Designing a nanobody against TsaE

A protein surface that mixes oily side chains with charged ones poses a chemical problem: a binder must fit the nonpolar parts closely enough to exclude water, while leaving nearby charges either water or a partner. The site here is such a surface on TsaE, a tRNA threonylcarbamoyladenosine biosynthesis protein from unclassified Candidatus Saccharibacteria.

Target sequence: MWQTSSTGYADTERLGESLGQLLKGGEVLELCADLGGGKTTFTRGLARGLESQDTVSSPTFTLKKIYKGRAGLEIHHFDFYRLNEPGIVADQLAESLKDLKVVTVVEWSDSIRDVLPEERLCIEFHPTSDVAEKRTMHIHYPESKAALIKELETNLTEVEP

Starting nanobody (VHH): QVQLVETGGGLVQAGGSLRLSCATSGFTGPILFTGWYRQAPGKERELVASILGKSLISYADSVKGRFTISRDNAKNTISLEMNSLKPDDTAVYYCNIIRYSPGWESNWGQGTQVTVSS

The two are predicted to dock like this:
Amino acid sequence: MWQTSSTGYADTERLGESLGQLLKGGEVLELCADLGGGKTTFTRGLARGLESQDTVSSPTFTLKKIYKGRAGLEIHHFDFYRLNEPGIVADQLAESLKDLKVVTVVEWSDSIRDVLPEERLCIEFHPTSDVAEKRTMHIHYPESKAALIKELETNLTEVEP
Amino acid sequence: QVQLVETGGGLVQAGGSLRLSCATSGFTGPILFTGWYRQAPGKERELVASILGKSLISYADSVKGRFTISRDNAKNTISLEMNSLKPDDTAVYYCNIIRYSPGWESNWGQGTQVTVSS
């Protein structure tokens, strides 16, 4: 597990952007937070890190959102908060999970957590104390992703003289 | 090799009950989705009951309160208990599973006919 702090939306977006710059396709990200916990802000950063020019919005009440990025990569962003079309969503999730050009991002995944790939990042957004926008973010990752997280940490702590 | 075999269909009077079973074999990975679909002649296939992930159950409005889906992992079966059957429930019923293998795969049974007479 790796953790960092965010003092507001800009920090949360920067974390997403830094991670997105390192993604190569095929990654699965599970985002865990209460409503308004920074998931859309993080995803906006992620899309920017993939060099997407698409507008990022919450996929709640839609099947999924697709953000096109560099080198044919795409983010497929699913929200399981309220399912209207569970068969169609399941088919689309399965197609996204097997596509090596796709970064799959899932929110509200409690109902499917046990069947998501073990090779995934689980990103938790924890509120801290009295500051409404301040978060402690925890990233749980498998050993196979340890190099990715180490590079992320290095990039986030990079300082000009 | 993955196989899905539906049983339990047949002819039943309106108001009656049937229990469909879907026997699964040849797979060992996690199941993302289990669904019962039906297709009446000349109509599109529709999802009537499903389990997403471990326990998120959903029903079509037309069958809520009358149909119950369940999964028995020990017996590798998926069941649909159908009560208070109506002529409009007449269709071929198919089970569907989306499961993990390298590259998530969707598998379908061959279907079982349910006919509800007035």

Numbering runs sequentially along each chain, with no antibody scheme. At the start, the binder's CDR1 loop sets P30 against target V115, L32 against target L93, and F33 against target P86, G87 and A90. In CDR2, L52 and L56 meet target L83 among other residues, and K54 forms a salt bridge with target D114. CDR3 adds I98 and W104.

All structures and outcomes come from computer prediction, and none is measured in a laboratory. Each candidate is made from, and compared with, the template, meaning the best design so far.

What does L32I do in CDR1? Prediction: binding is much weaker. Leucine rests on target L93, whereas the isoleucine candidate cannot be placed reliably. The two residues are equal in size, so branching nearer the backbone may spoil the fit.

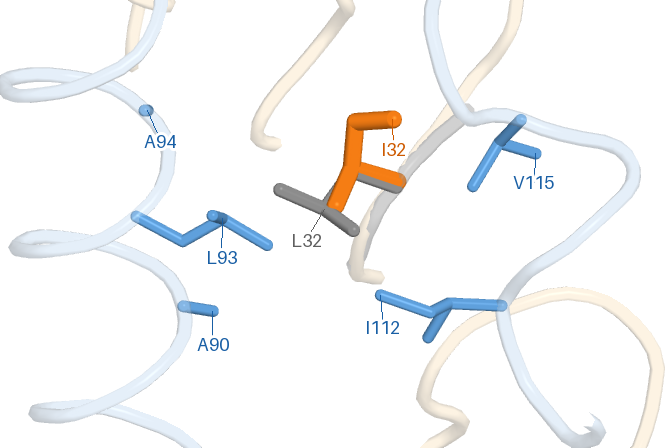
L32I overlaid on the template's pose near target L93, A94 and V115, with the old side chain gray, the new one orange and target residues blue. In every panel, a dashed line is a polar contact in that particular model; a bond that most other predictions lack is treated as absent in the text.

How does S58R in CDR2 fare? Prediction: binding is weaker. Serine only grazes target P86, and arginine lies against it. The added contact may come at a cost, since proline offers nothing to balance a positive charge.

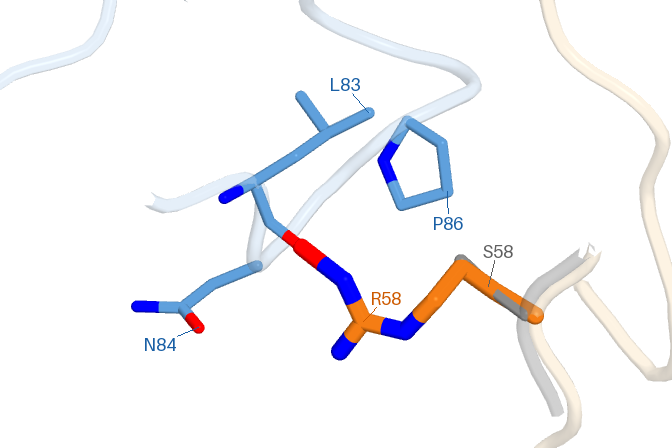
S58R beside target L83, N84 and P86.

What follows from I98Y in CDR3? Prediction: far weaker binding. Isoleucine sits against target A90 and D91, and no dependable arrangement emerges with tyrosine. Its ring is plausibly too bulky this close to the target helix.

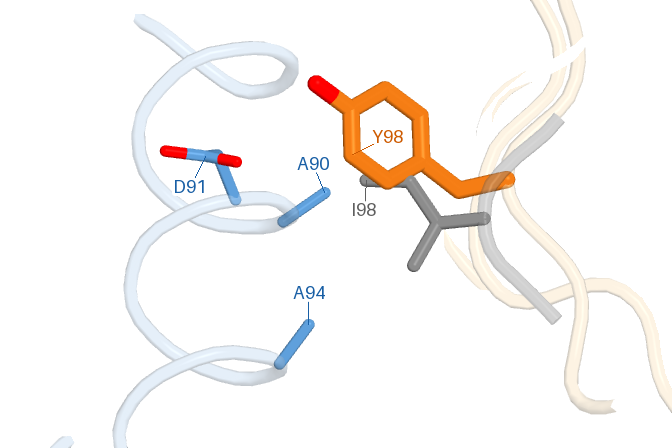
I98Y near target A90, D91 and A94.

What about R99P, next along CDR3? Prediction: binding is stronger, and this candidate becomes the template. Neither residue keeps a steady hold on the target, but binder L32 now reaches target A94, and binder E105 forms a salt bridge with target K98. Proline restricts the backbone and may help indirectly by shaping the loop.

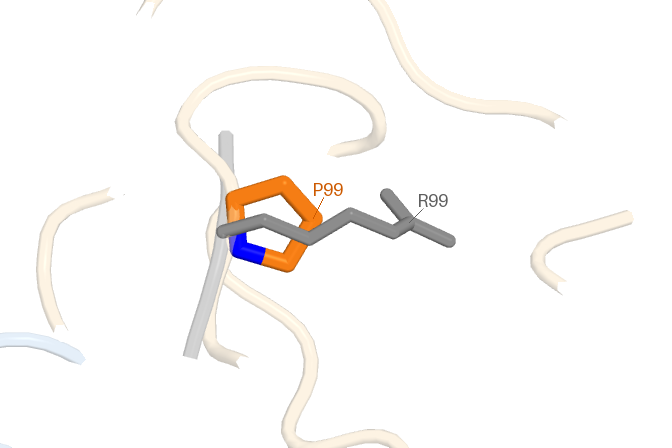
R99P, with no target residue close enough to draw.

How does L32M+I98F, spanning CDR1 and CDR3, compare? Prediction: binding is much weaker. In the template, L32 touches target L93 and A94, and I98 touches target A90 and A94. Both replacements are hydrophobic, yet the complex becomes uncertain. Shape probably matters, though neither mutation can be blamed separately.

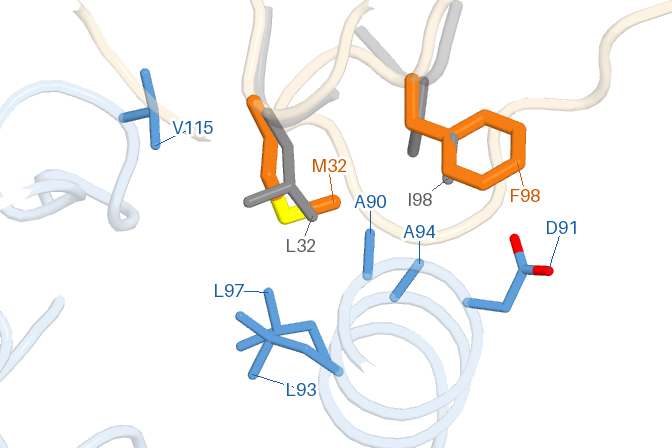
L32M+I98F overlaid on the template's pose near target A90, L93 and A94.

What happens with L52K+I98S? Prediction: binding weakens greatly. Binder L52 lies among target F80, L83, A90 and I112, and the candidate has no trustworthy placement. Lysine could bring a charge into that oily patch, while serine could give up the packing of I98 on target A90 and A94. Either or both may be responsible.

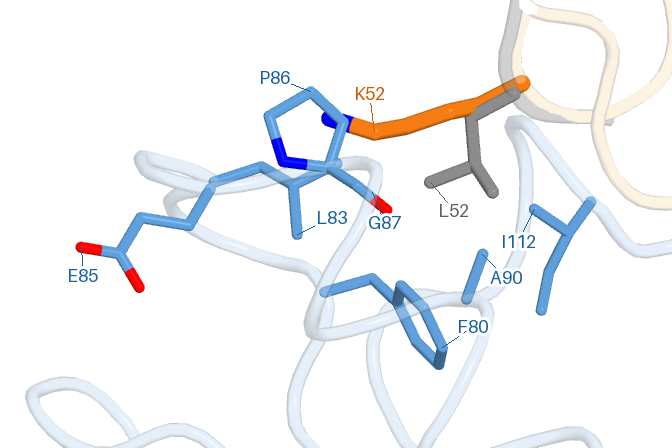
L52K overlaid on the template's pose among target F80, L83, A90 and I112.

What is the effect of E105W in CDR3? Prediction: much weaker binding. Glutamate's salt bridge to target K98 gives way to a glancing touch, and the binder shifts. Binder K54 loses its salt bridge to target D114, and binder P30 leaves target V115. New contacts, including a hydrogen bond from binder S55 to target D114, apparently cannot compensate.

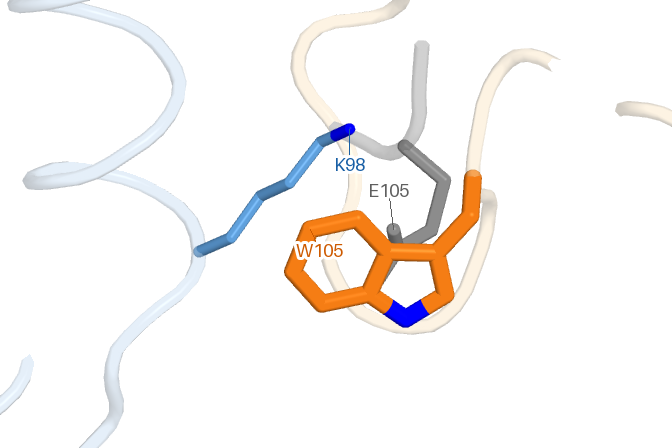
E105W near target K98, with the old binder overlaid on the new pose.

How does I98Y fare with P99 beside it? Prediction: binding is again far weaker. Isoleucine's contacts with target A90 and A94 are replaced by an uncertain complex, suggesting that the altered loop still has no room for the ring.

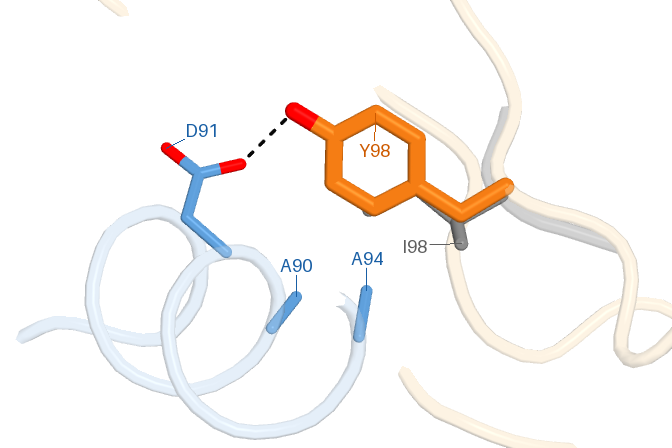
I98Y beside target A90, D91 and A94.

What does L32S+G103F do? Prediction: binding is much weaker. Serine removes the nonpolar bulk that meets target L93 and A94, while phenylalanine replaces a CDR3 glycine that just brushes target K98. With two mutations and no reliable structure, their effects cannot be separated.

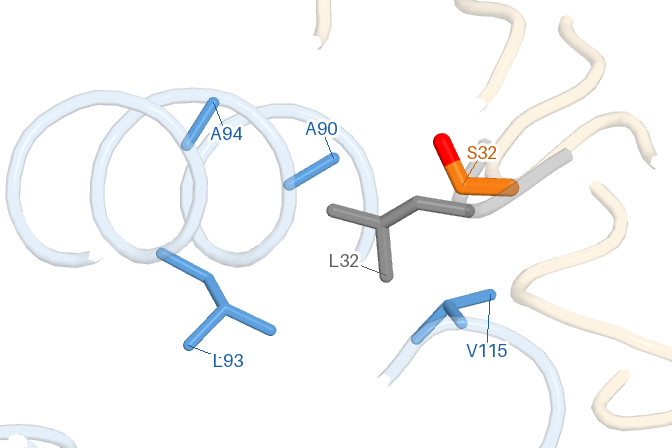
L32S near target A90, L93, A94 and V115.

And S50T in CDR2? Prediction: weaker binding. Both residues hardly reach target P86, but binder F33 loses its contact with that proline. The extra methyl group may disturb how neighbouring binder side chains sit.

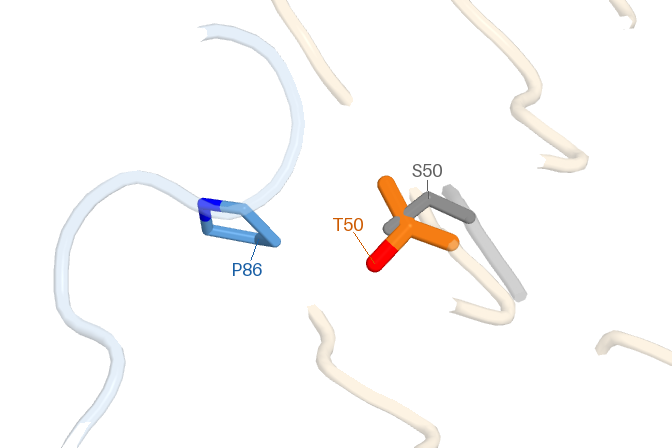
S50T beside target P86.

What comes of G53W in CDR2? Prediction: binding is weaker. Glycine skims the surface, whereas tryptophan reaches target F80, L93, V106, W108 and L116. The binder also moves, separating its P30 from target V115 and its L52 from target I112, and breaking its K54 salt bridge. Accommodating the ring seems to cost more than its packing returns.

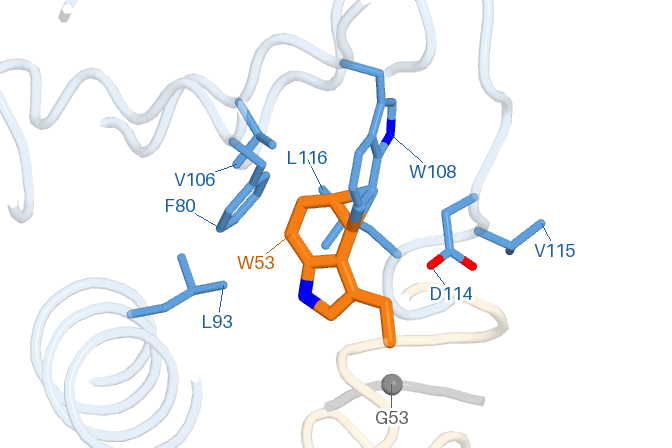
G53W among target F80, L93, V106, W108 and L116.

How does L32I behave in the template carrying R99P? Prediction: binding is far weaker here too. Leucine lies against target L93 and A94, and isoleucine again leaves the placement unresolved. The repeat points to the side chain's own shape.

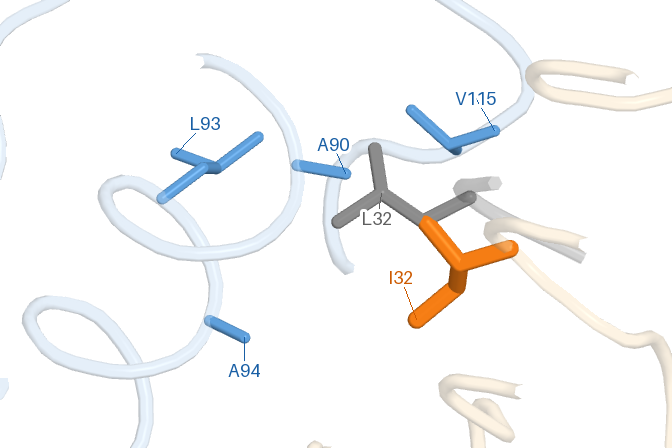
L32I near target A90, L93, A94 and V115.

What does S55D change in CDR2? Prediction: binding is stronger, and S55D joins R99P in the template. Serine has no lasting contact, but aspartate, a good acceptor, forms a hydrogen bond with target S111. Binder P30, L32 and Y100 gain contacts with target D114, I112 and V115, respectively. Together these gains appear to outweigh the loss of the salt bridge from binder K54 to target D114.

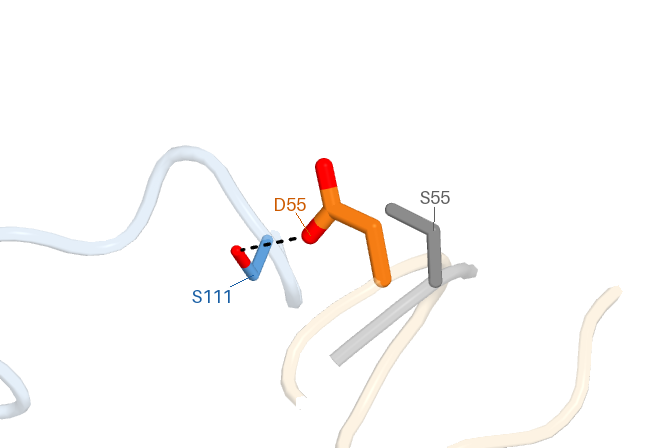
S55D beside target S111.

What happens with I98P? Prediction: much weaker binding. Isoleucine rests on target A90, and the proline candidate finds no convincing position. Proline lacks a backbone NH, and placing it directly before P99 may distort CDR3.

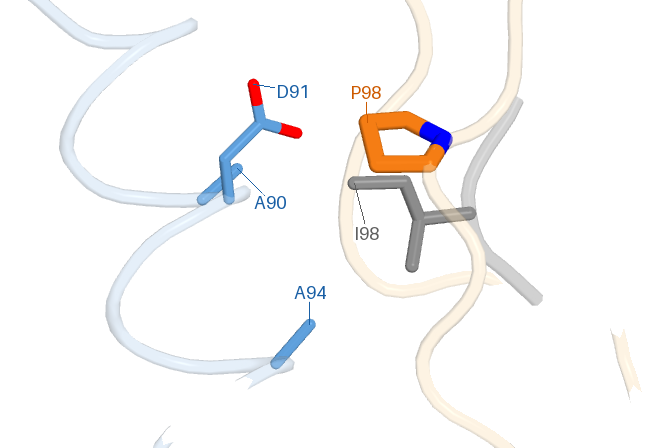
I98P overlaid on the template's pose near target A90, D91 and A94.

How does L32V compare? Prediction: binding weakens sharply. Leucine now nestles among target A90, L93, I112 and V115, while the valine complex is uncertain. Valine is shorter and branches early like isoleucine, which fits a need for leucine's reach and shape.

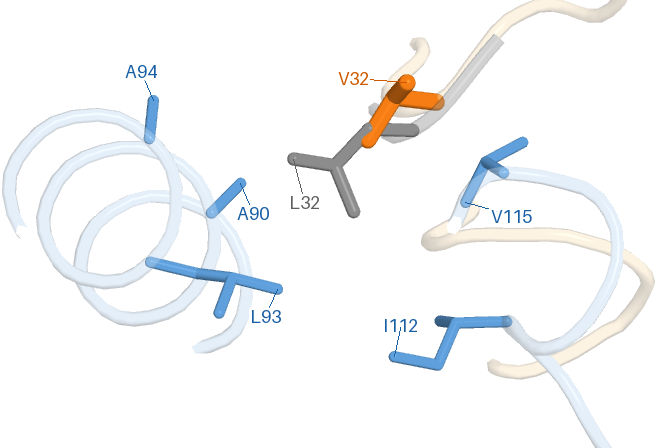
L32V among target A90, L93, I112 and V115.

What about L56K in CDR2? Prediction: binding is essentially unchanged, and the template keeps leucine. Contact at this position moves from target S111 to L83, and binder L52 loses target A90. Lysine's carbon chain may stand in for leucine while its charged tip stays in water.

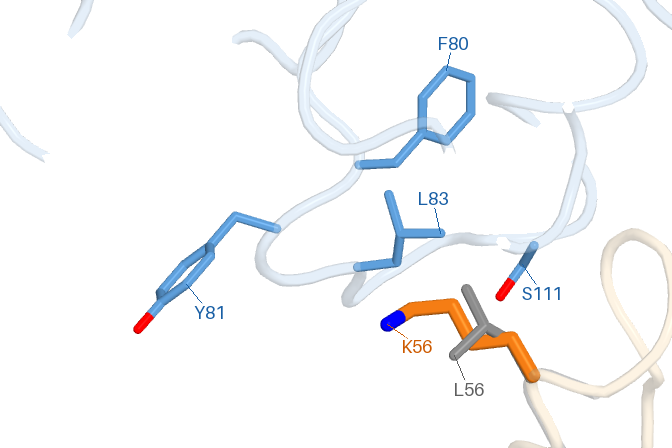
L56K near target F80, Y81, L83 and S111.

What does G103P+W104F do in CDR3? Prediction: binding is stronger, and both mutations are kept. Proline, like glycine, only brushes target K98. Phenylalanine retains tryptophan's contacts with target A94 and L97 and adds K98, but gives up target P117 and a hydrogen bond to the V115 backbone.

The binder shifts as well: its P30 moves from target D114 and V115 to P117, its L52 and K54 gain packing on target W108 and D114, and its L32 leaves target I112. A stiffer loop with a smaller ring may seat better, but neither mutation is tested alone.

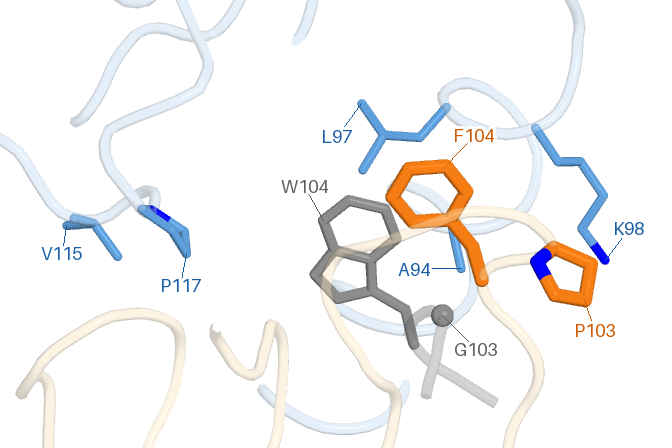
G103P+W104F near target A94, L97, K98, V115 and P117.

The best design overall is S55D+R99P+G103P+W104F, with predicted binding much stronger than at the start and a confidently modelled interface.

Final sequence: QVQLVETGGGLVQAGGSLRLSCATSGFTGPILFTGWYRQAPGKERELVASILGKDLISYADSVKGRFTISRDNAKNTISLEMNSLKPDDTAVYYCNIIPYSPPFESNWGQGTQVTVSS

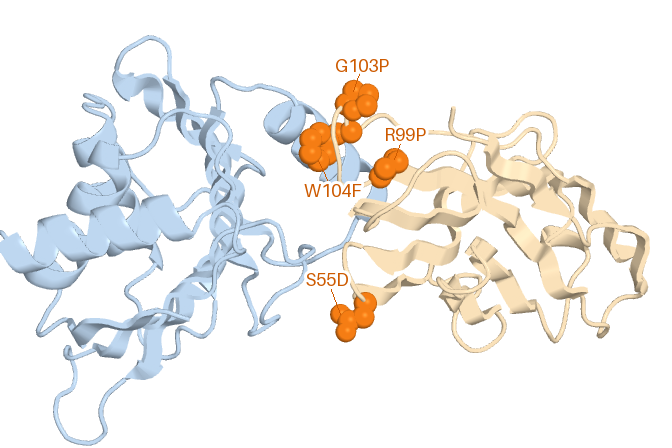
The whole final complex, with the target pale blue, the binder pale orange and side chains that differ from the start as orange spheres.

For this target, the predictions favor closely fitted nonpolar side chains against its helical surface. Binder position 32 prefers leucine, on target L93 and A94, and position 98 prefers isoleucine, on target A90. Every candidate altering either has much weaker predicted binding. Binder F33 covers target P86, G87 and A90, with framework L47 also on P86, though neither is varied. Binder L52, changed only in a pair, meets target L83, A90 and W108.

Around this core, the predictions favor aspartate at binder position 55, proline at 99, and P103 together with F104, whose ring lies on target A94, L97 and K98. Glutamate is preferred over tryptophan at 105, although its salt bridge is not among the final contacts. Binder K54 ends up paired again with target D114, despite lying near the like charge of target R120, and binder Y100 rests on target L97, P117 and E119. Position 56 accepts leucine or lysine.

The predictions argue against isoleucine or valine at binder position 32, rings at 98, and the added bulk of S50T, G53W or S58R. Extra contact alone is a poor guide here, especially when it displaces packing already in place.